# Fitting a minibinder to a surface of oil and charge

A hydrophobic surface laced with charges poses a chemical problem. A binder has to cover the oily side chains without stranding their charged neighbours, which need either water or a partner. This site, on an ABC transporter ATPase from Capnocytophaga, mixes methionine, leucine and tryptophan with both acids and bases.

The structures described here are computed, and every gain or loss in binding is a prediction, not a measurement.

Target sequence: MLIDFNTLPDTAKVWIYPANRLLNAEELSQITADLTAFLDSWVSHTQRVRCAFQIPYDRFIVIAADDNQHIGGCSLDELAHFIQELEKKHNLLLLDKMNVSFRHEGEICYIPLVDFKKLAQQKKVDNHTIVFNNLVTNLYEYQHDWEVPMQDSWHNRFLR

Starting minibinder, 64 residues: GLKEQFRRFVEQHRDAVQELAPNRREDLERFMRELDVYLLLDPTDDAVEDAKLIFLLYLRQLRQ

Computed backbone of the complex, before any changes:
């Protein structure tokens, strides 16, 4: 059951799927329609899941769901399969965990972790560089810890 | 070597991994192969600690 994002509790589960590139207007329209259809009918334990989505910066698919009834494994598999189908339909990466999303020179960049580490070693990023912690798990973390200075993220380990 | 050190660390968490649904476990195993590649590209003790941290963060996400 698709609901207003602002009505979800801080304990709601969050999934962030960073795209490897900007989504164009046609892709945004199709992805919005497909997300709306999937999430409005998404069920766990015979009950509709209270959920919402955002597509910040035309670059991230953010899904949040109320977890007071505990979302079952079959329902989580349906979500994963839905995201895999979006990857295939649009020739996108959304499930890759080995790239870093960060702001650089007015753009959101997406590069391999090994290359991001080299940038840190070369002092081309620093404590104030904005990074996206796409491994946050709940709505509180999404609101406070997702888009943050590097010093406030696990990425700060690369500045040592 | 370094891949073996990382996989020994992962084995210490086998109970949490076994609690994952099969598709979540498959996702984790695919991700671990990506971490193996990372360790090949940066064969250092520091990169092993990177891989350990990232594994724990992803495992936490999969268990939620």
């Amino acid at each position: 059951m698709l609901i207003d994002f602002n009505t979800l509790p801080d304990t709601a589960k969050v999934w962030i799927y960073p795209a490897n590139r900007l989504l164009n207007a046609e892709e945004l329209s199709q992805i919005t329609a497909d997300l709306t259809a999937f999430l409005d009918s998404w069920v766990s334990h015979t009950q509709r899941v209270r959920c919402a989505f955002q597509i910040p910066y035309d670059r991230f698919i953010v899904i949040a769901a109320d977890d007071n009834q505990h979302i079952g494994g079959c329902s989580l598999d349906e979500l994963a399969h839905f995201i895999q189908e979006l990857e295939k339909k649009h020739n996108l990466l959304l499930l890759d965990k080995m790239n870093v999303s960060f702001r650089h020179e007015g753009e959101i960049c997406y590069i391999p972790l090994v290359d991001f580490k080299k940038l840190a070693q070369q002092k081309k990023v620093d404590n104030h560089t904005i990074v996206f912690n796409n491994l946050v798990t709940n709505l509180y973390e999404y609101q406070h810890d997702w888009e943050v200075p590097m010093q406030d993220s696990w990425h700060n380990r690369f500045l040592r | 070597g370094l891949k073996e050190q990382f996989r020994r660390f992962v084995e210490q968490h086998r109970d949490a991994v076994q609690e994952l649904a099969p598709n979540r476990r498959e996702d984790l195993e695919r991700f671990m192969r990506e971490l193996d590649v990372y360790l090949l590209l940066d064969p250092t003790d520091d990169a092993v600690e990177d891989a350990k941290l990232i594994f724990l963060l992803y495992l936490r996400q999969l268990r939620q």

The binder lays helix 2 across target M98 and helix 3 against target L135 and W154. Each round mutates the best binder so far, called the parent, and only an improvement replaces it. Residues belong to the binder unless marked as the target's.

## 1. What do Y38F and L57R do together?

Result: The modelled interface improves, and both mutations carry forward.

On helix 2, F38 lacks tyrosine's hydroxyl but still rests on target M98, L113 and V114, and now on target K117 too. A plain ring plausibly suits this mostly oily patch. On helix 3, R57 keeps leucine's contact with target L135 but loses target W154. Elsewhere, N23 gains contacts and D46 loses its salt bridges. Neither mutation can take the credit alone.

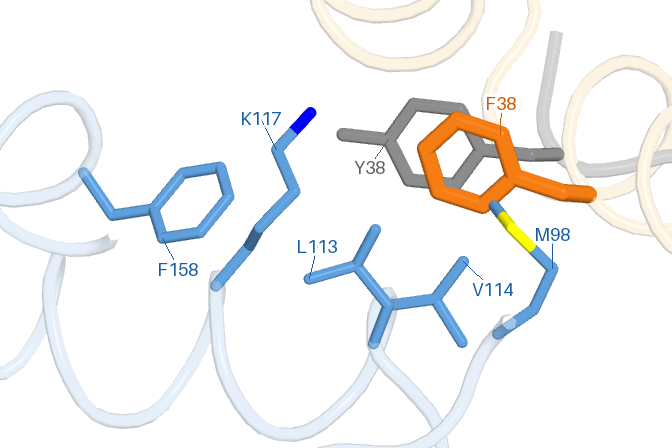
Y38F, with the old side chain in gray, the new one in orange, and target M98, L113, V114, K117 and F158 in blue. Throughout, dashed lines are the polar contacts of just the one model drawn; a bond that most other predictions lack is treated as absent in the text.

## 2. How do E26Q, F38W and D42E fare?

Result: The modelled interface deteriorates sharply.

The variant cannot be placed reliably, so only the parent offers clues. There, E26 merely grazes target Q84, while F38 and the loop residue D42 both meet target K117, the latter through a salt bridge. A bulkier ring or a longer acid may crowd that corner.

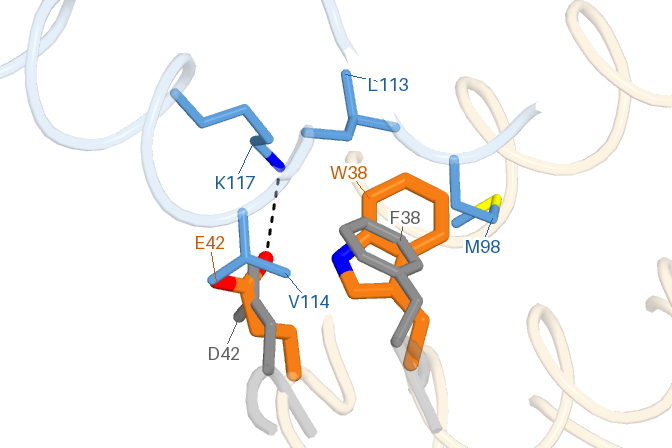
F38W and D42E beside target M98, L113, V114 and K117.

## 3. What happens with F31V and L53R?

Result: The modelled interface suffers a large deterioration.

In the parent, F31 on helix 2 lies against target K97 and M98, and L53 on helix 3 against target W154 and R157. The variant has no dependable binding geometry. Valine may be too short to replace the ring, and arginine at 53 could repel target R157.

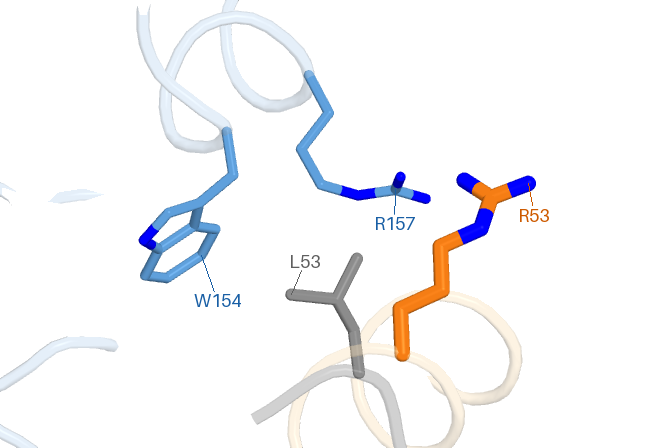
L53R with target W154 and R157.

## 4. Where do R30L, D50M and Q61S lead?

Result: The modelled interface deteriorates.

R30 on helix 2 forms salt bridges with target E87 and D96, whereas leucine finds no lasting contact. D50 on helix 3 pairs with target K117 and R157, whereas methionine settles on target M98 and W154 as the binder shifts position. Further along, S61 touches target T137 but lacks glutamine's hydrogen bond to the backbone of target V136. The lost charge pairs may have been setting the binder's orientation.

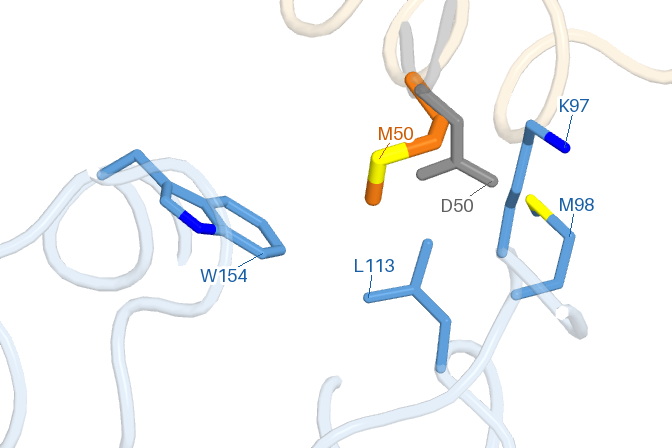
D50M near target K97, M98, L113 and W154, with the parent overlaid on the variant's pose.

## 5. What comes of D42W, R60H and Q64T?

Result: The modelled interface deteriorates severely.

Tryptophan cannot reproduce the salt bridge from D42 to target K117. Near the parent's C-terminus, R60 leans on target T137, and Q64 hydrogen-bonds with target K13 and the backbone of target V14. Shorter side chains might loosen that end, but with no trustworthy model of the complex, the cause stays open.

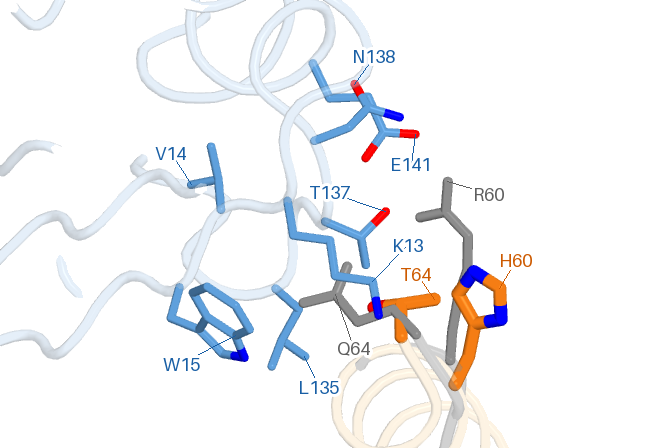
Q64T and R60H near target K13, V14, W15, T137 and E141, with the variant overlaid on the parent's pose.

## 6. What does F38Y do alone?

Result: The modelled interface is essentially unchanged, so F38 stays.

The ring keeps all its packing partners, and the restored hydroxyl hydrogen-bonds to target K117, while L53 loses touch with target R157. Either ring seems to suit the patch, so removing the hydroxyl is unlikely to explain round 1 by itself.

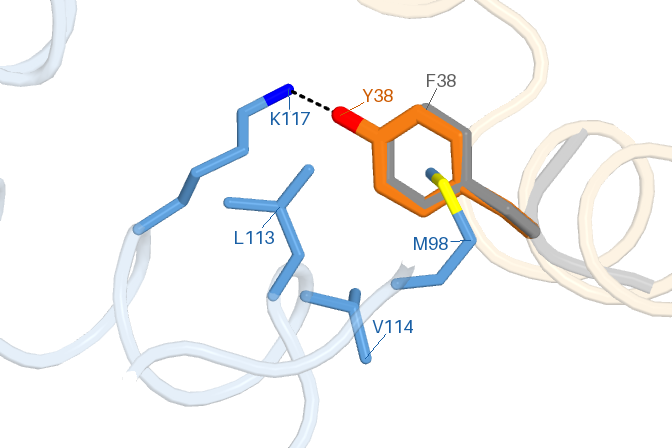
F38Y against target M98, L113, V114 and K117.

## 7. What is the effect of A21G?

Result: The modelled interface improves, and G21 joins the parent.

In the loop before helix 2, alanine rests on target D77, which glycine only brushes. Far away, Q61 gains contact with target W15. The local contacts don't explain the gain; glycine's flexible backbone may let the start of the helix settle more comfortably.

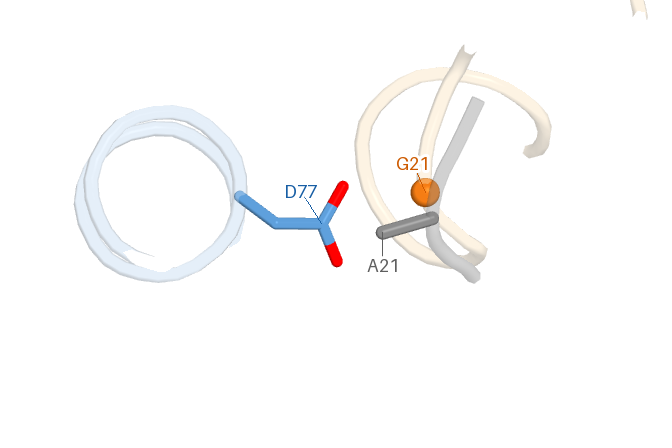
A21G next to target D77.

## 8. How do R24M, E26F and E34D play out?

Result: With these helix 2 mutations, the modelled interface deteriorates.

M24 still touches target L76 and D77, but gives up arginine's salt bridge to that aspartate and its hydrogen bond to the backbone of target G73. The shorter D34 loses glutamate's hydrogen bonds to the backbone of target K97 and M98. F26, like E26, hardly reaches target Q84. Lost polar anchoring seems to outweigh some new packing nearby.

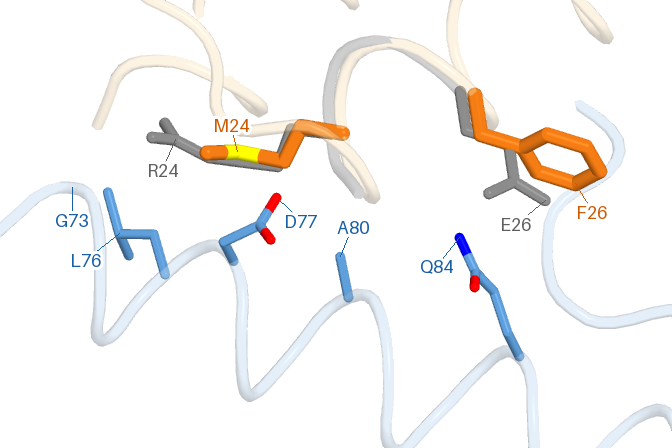
R24M and E26F with target G73, L76, D77, A80 and Q84.

## 9. What does R57L do alone?

Result: The modelled interface holds about level, and R57 remains.

In this parent, arginine lies against target L135 and W154, and leucine does the same. The position appears to use the side chain's carbon stretch more than its charge. Neither reversal of a round 1 mutation shows a clear cost, so that gain stays unassigned.

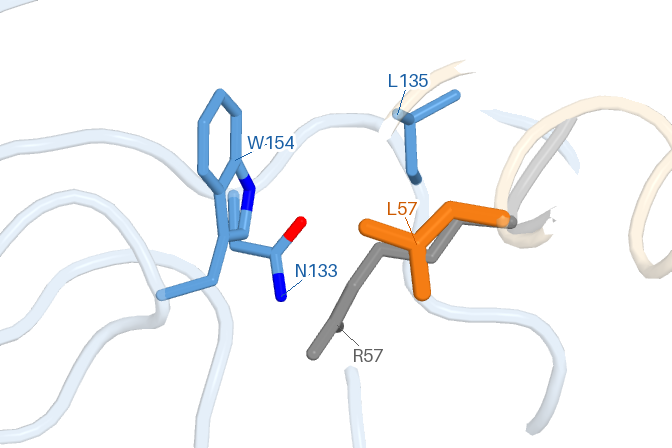
R57L beside target N133, L135 and W154.

## 10. How does the design respond to L40D?

Result: The modelled interface barely moves, and L40 is kept.

Trading oil for charge is drastic chemistry, but neither residue at this helix 2 position stays in contact with the target, which probably explains the indifference.

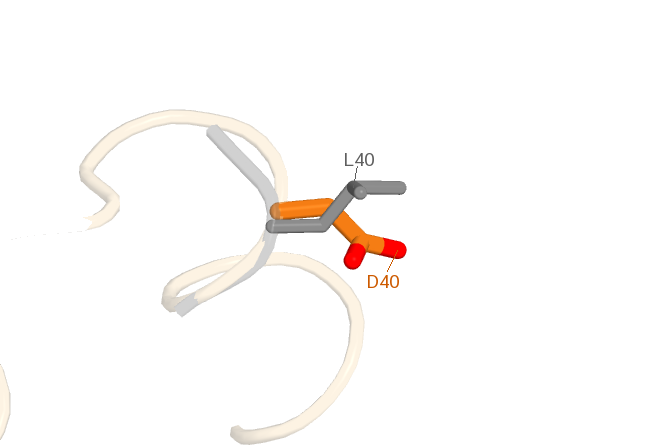
L40D, with no target residue near enough to be drawn.

## 11. What follows from N23Q, D27W and E49D?

Result: The modelled interface deteriorates.

Early in helix 2, N23 makes a web of hydrogen bonds with target D77. The longer glutamine loses these, though it still bonds to target Q84. W27 keeps aspartate's contacts with target Q84 and L95 and spreads onto target Y17, A80 and I83. Either acid at 49 only skims target R157. The extra packing apparently cannot repay the lost hydrogen bonds, or the salt bridge that R60 loses with target E141.

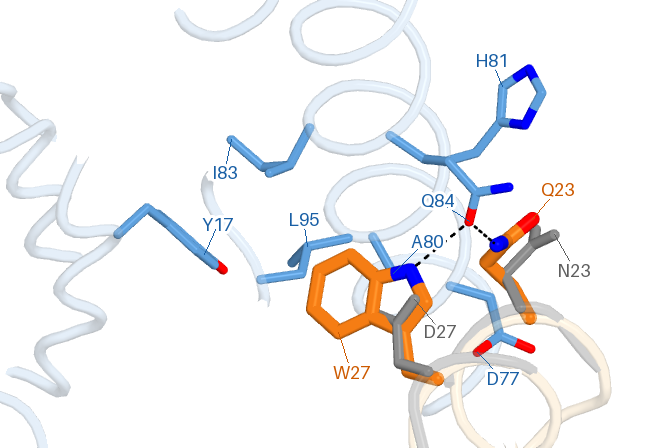
N23Q and D27W among target Y17, D77, A80, H81, I83, Q84 and L95.

## 12. What about E34Y, R57W and R60N?

Result: The modelled interface deteriorates by a wide margin.

No convincing bound arrangement emerges. In the parent, E34 grips the backbone of target K97 and M98, R57 covers target L135 and W154, and R60 bonds to target T137 and E141. The large rings may not fit, and asparagine has neither arginine's reach nor its charge.

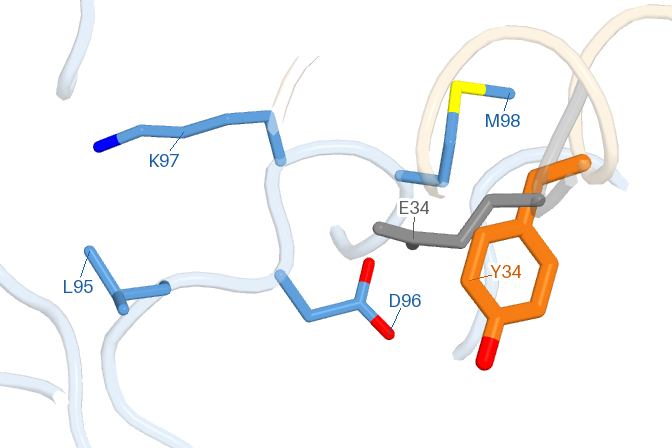
E34Y near target L95, D96, K97 and M98.

## 13. How do L35V, L53E and Q61F fare?

Result: The modelled interface improves, making this variant the parent.

On helix 2, the smaller V35 still reaches target M98. E53 keeps leucine's contacts with target W154 and R157 and may benefit from the latter's positive charge, although no salt bridge appears. F61 trades a hydrogen bond to the backbone of target N134 for wider packing, adding target Y17 and L135 to its contact with target W15. Any of the three could contribute.

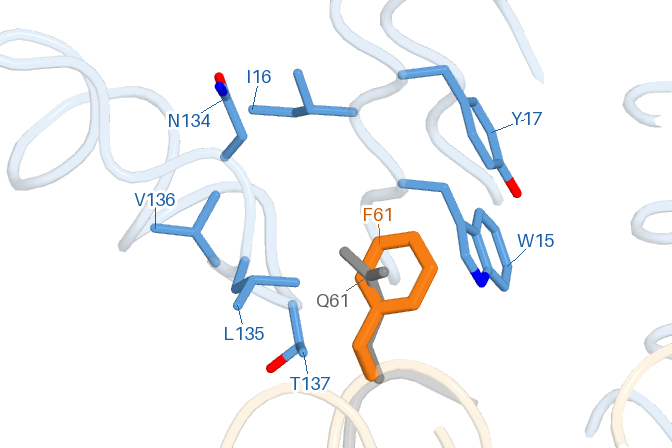
Q61F with target W15, Y17, N134 and L135.

## 14. What happens with F38Y and F61Q?

Result: The modelled interface is much the same, so both phenylalanines stay.

Y38 again hydrogen-bonds to target K117. Q61 leaves target Y17 and L135 but recovers its bond to the backbone of target N134. Since F38Y alone is neutral in round 6, packing and hydrogen bonding look interchangeable at 61, which hints that round 13 owes more to L35V or L53E.

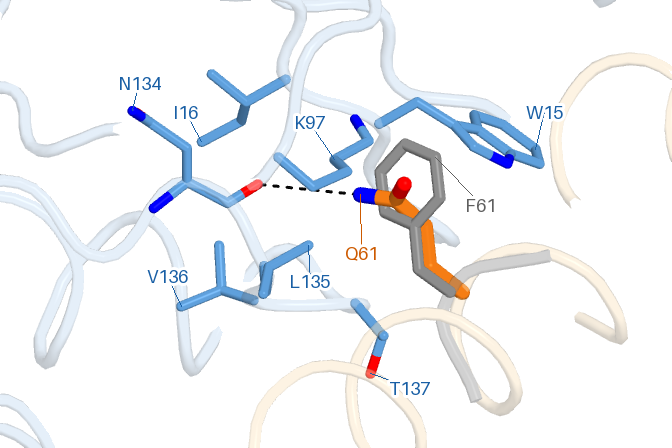
F61Q near target W15, N134, L135 and V136.

## 15. What do D27N, E49D and R57Q bring?

Result: The modelled interface shows no clear change, and the parent stands.

Each replacement repeats its predecessor's contacts. N27 bonds to target Q84 and touches target L95, D49 remains at the fringe of target R157, and Q57 lies on target L135 and W154. Charge seems dispensable at 27 and 57.

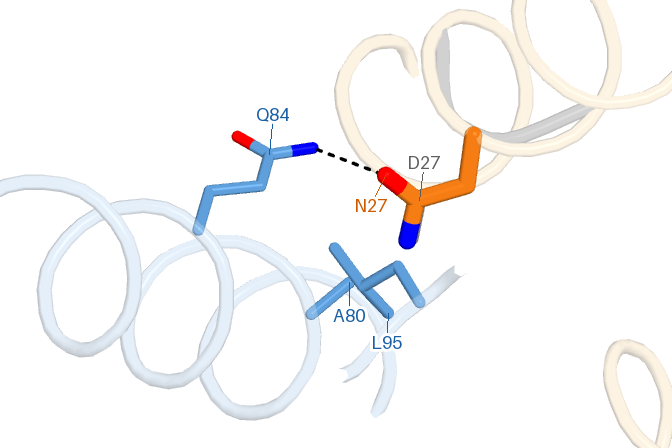
D27N beside target A80, Q84 and L95.

## 16. What does E26Q do alone?

Result: The modelled interface holds steady, and E26 is retained.

Glutamine turns a glancing contact with target Q84 into a hydrogen bond, perhaps one that water could supply equally well. This tolerance points toward F38W or D42E as the trouble in round 2.

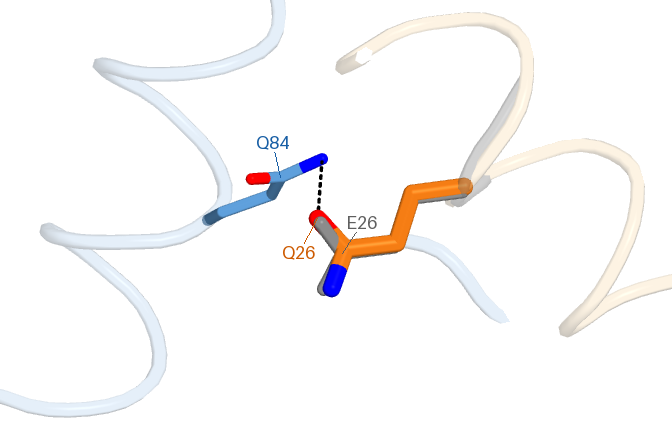
E26Q next to target Q84.

## 17. Where do P22A, E34D and A47S lead?

Result: The modelled interface is about the same, and none is carried forward.

Two marginal contacts become hydrogen bonds, from the A22 backbone to target D77 and from S47 to target K117. D34 again loses glutamate's bonds to the target backbone while staying near the like charge of target D96. The effects may cancel, or each may be small, which would make R24M the likelier cause in round 8.

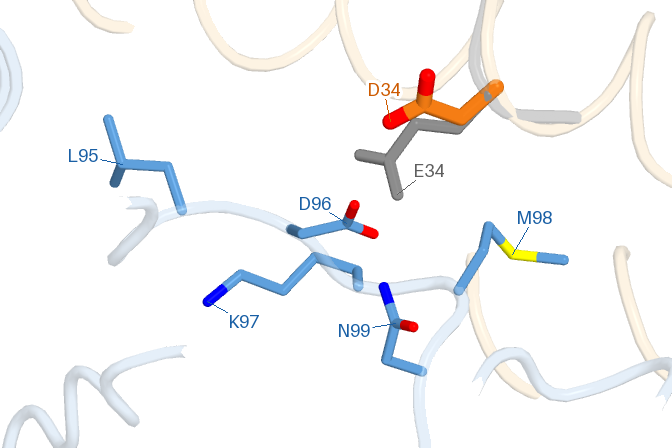
E34D with target L95, D96, K97, M98 and N99.

## What does this target want from a binder?

The best design comes from round 13 and carries A21G, L35V, Y38F, L53E, L57R and Q61F. Its interface is confidently modelled and far better than the starting one.

Its sequence: GLKEQFRRFVEQHRDAVQELGPNRREDLERFMREVDVFLLLDPTDDAVEDAKEIFLRYLRFLRQ

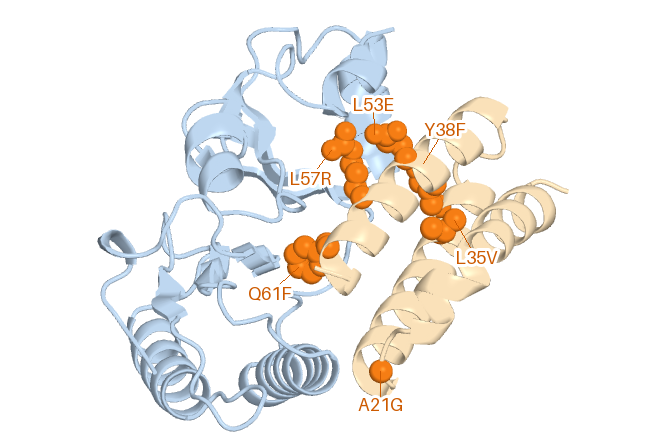
The whole complex, with the target in pale blue, the binder in pale orange and side chains that differ from the start as orange spheres.

The predictions favor a hydrophobic centre of moderate bulk. F31, valine or leucine at 35, and phenylalanine or tyrosine at 38 cover target M98, while I54 spans target M98 and W154. Arginine, leucine or glutamine serves at 57, and phenylalanine or glutamine at 61.

Around that centre, they favor matched polar partners: N23 and R24 for target D77, R30 for target E87 and D96, D42 and D50 for target K117, R60 for target T137 and E141, and Q64 for target K13 and V14. Acids at 50 and 53 appear to suit target R157. Most of these preferences are inferred from grouped mutations; only glycine at 21 shows a gain in isolation.

The predictions disfavor combinations that strip out those polar partners, shrink F31, put a positive charge at 53, or add tyrosine at 34 or tryptophan at 38, 42 or 57. Extra contact alone does not reliably improve the modelled interface, especially when it costs an established salt bridge.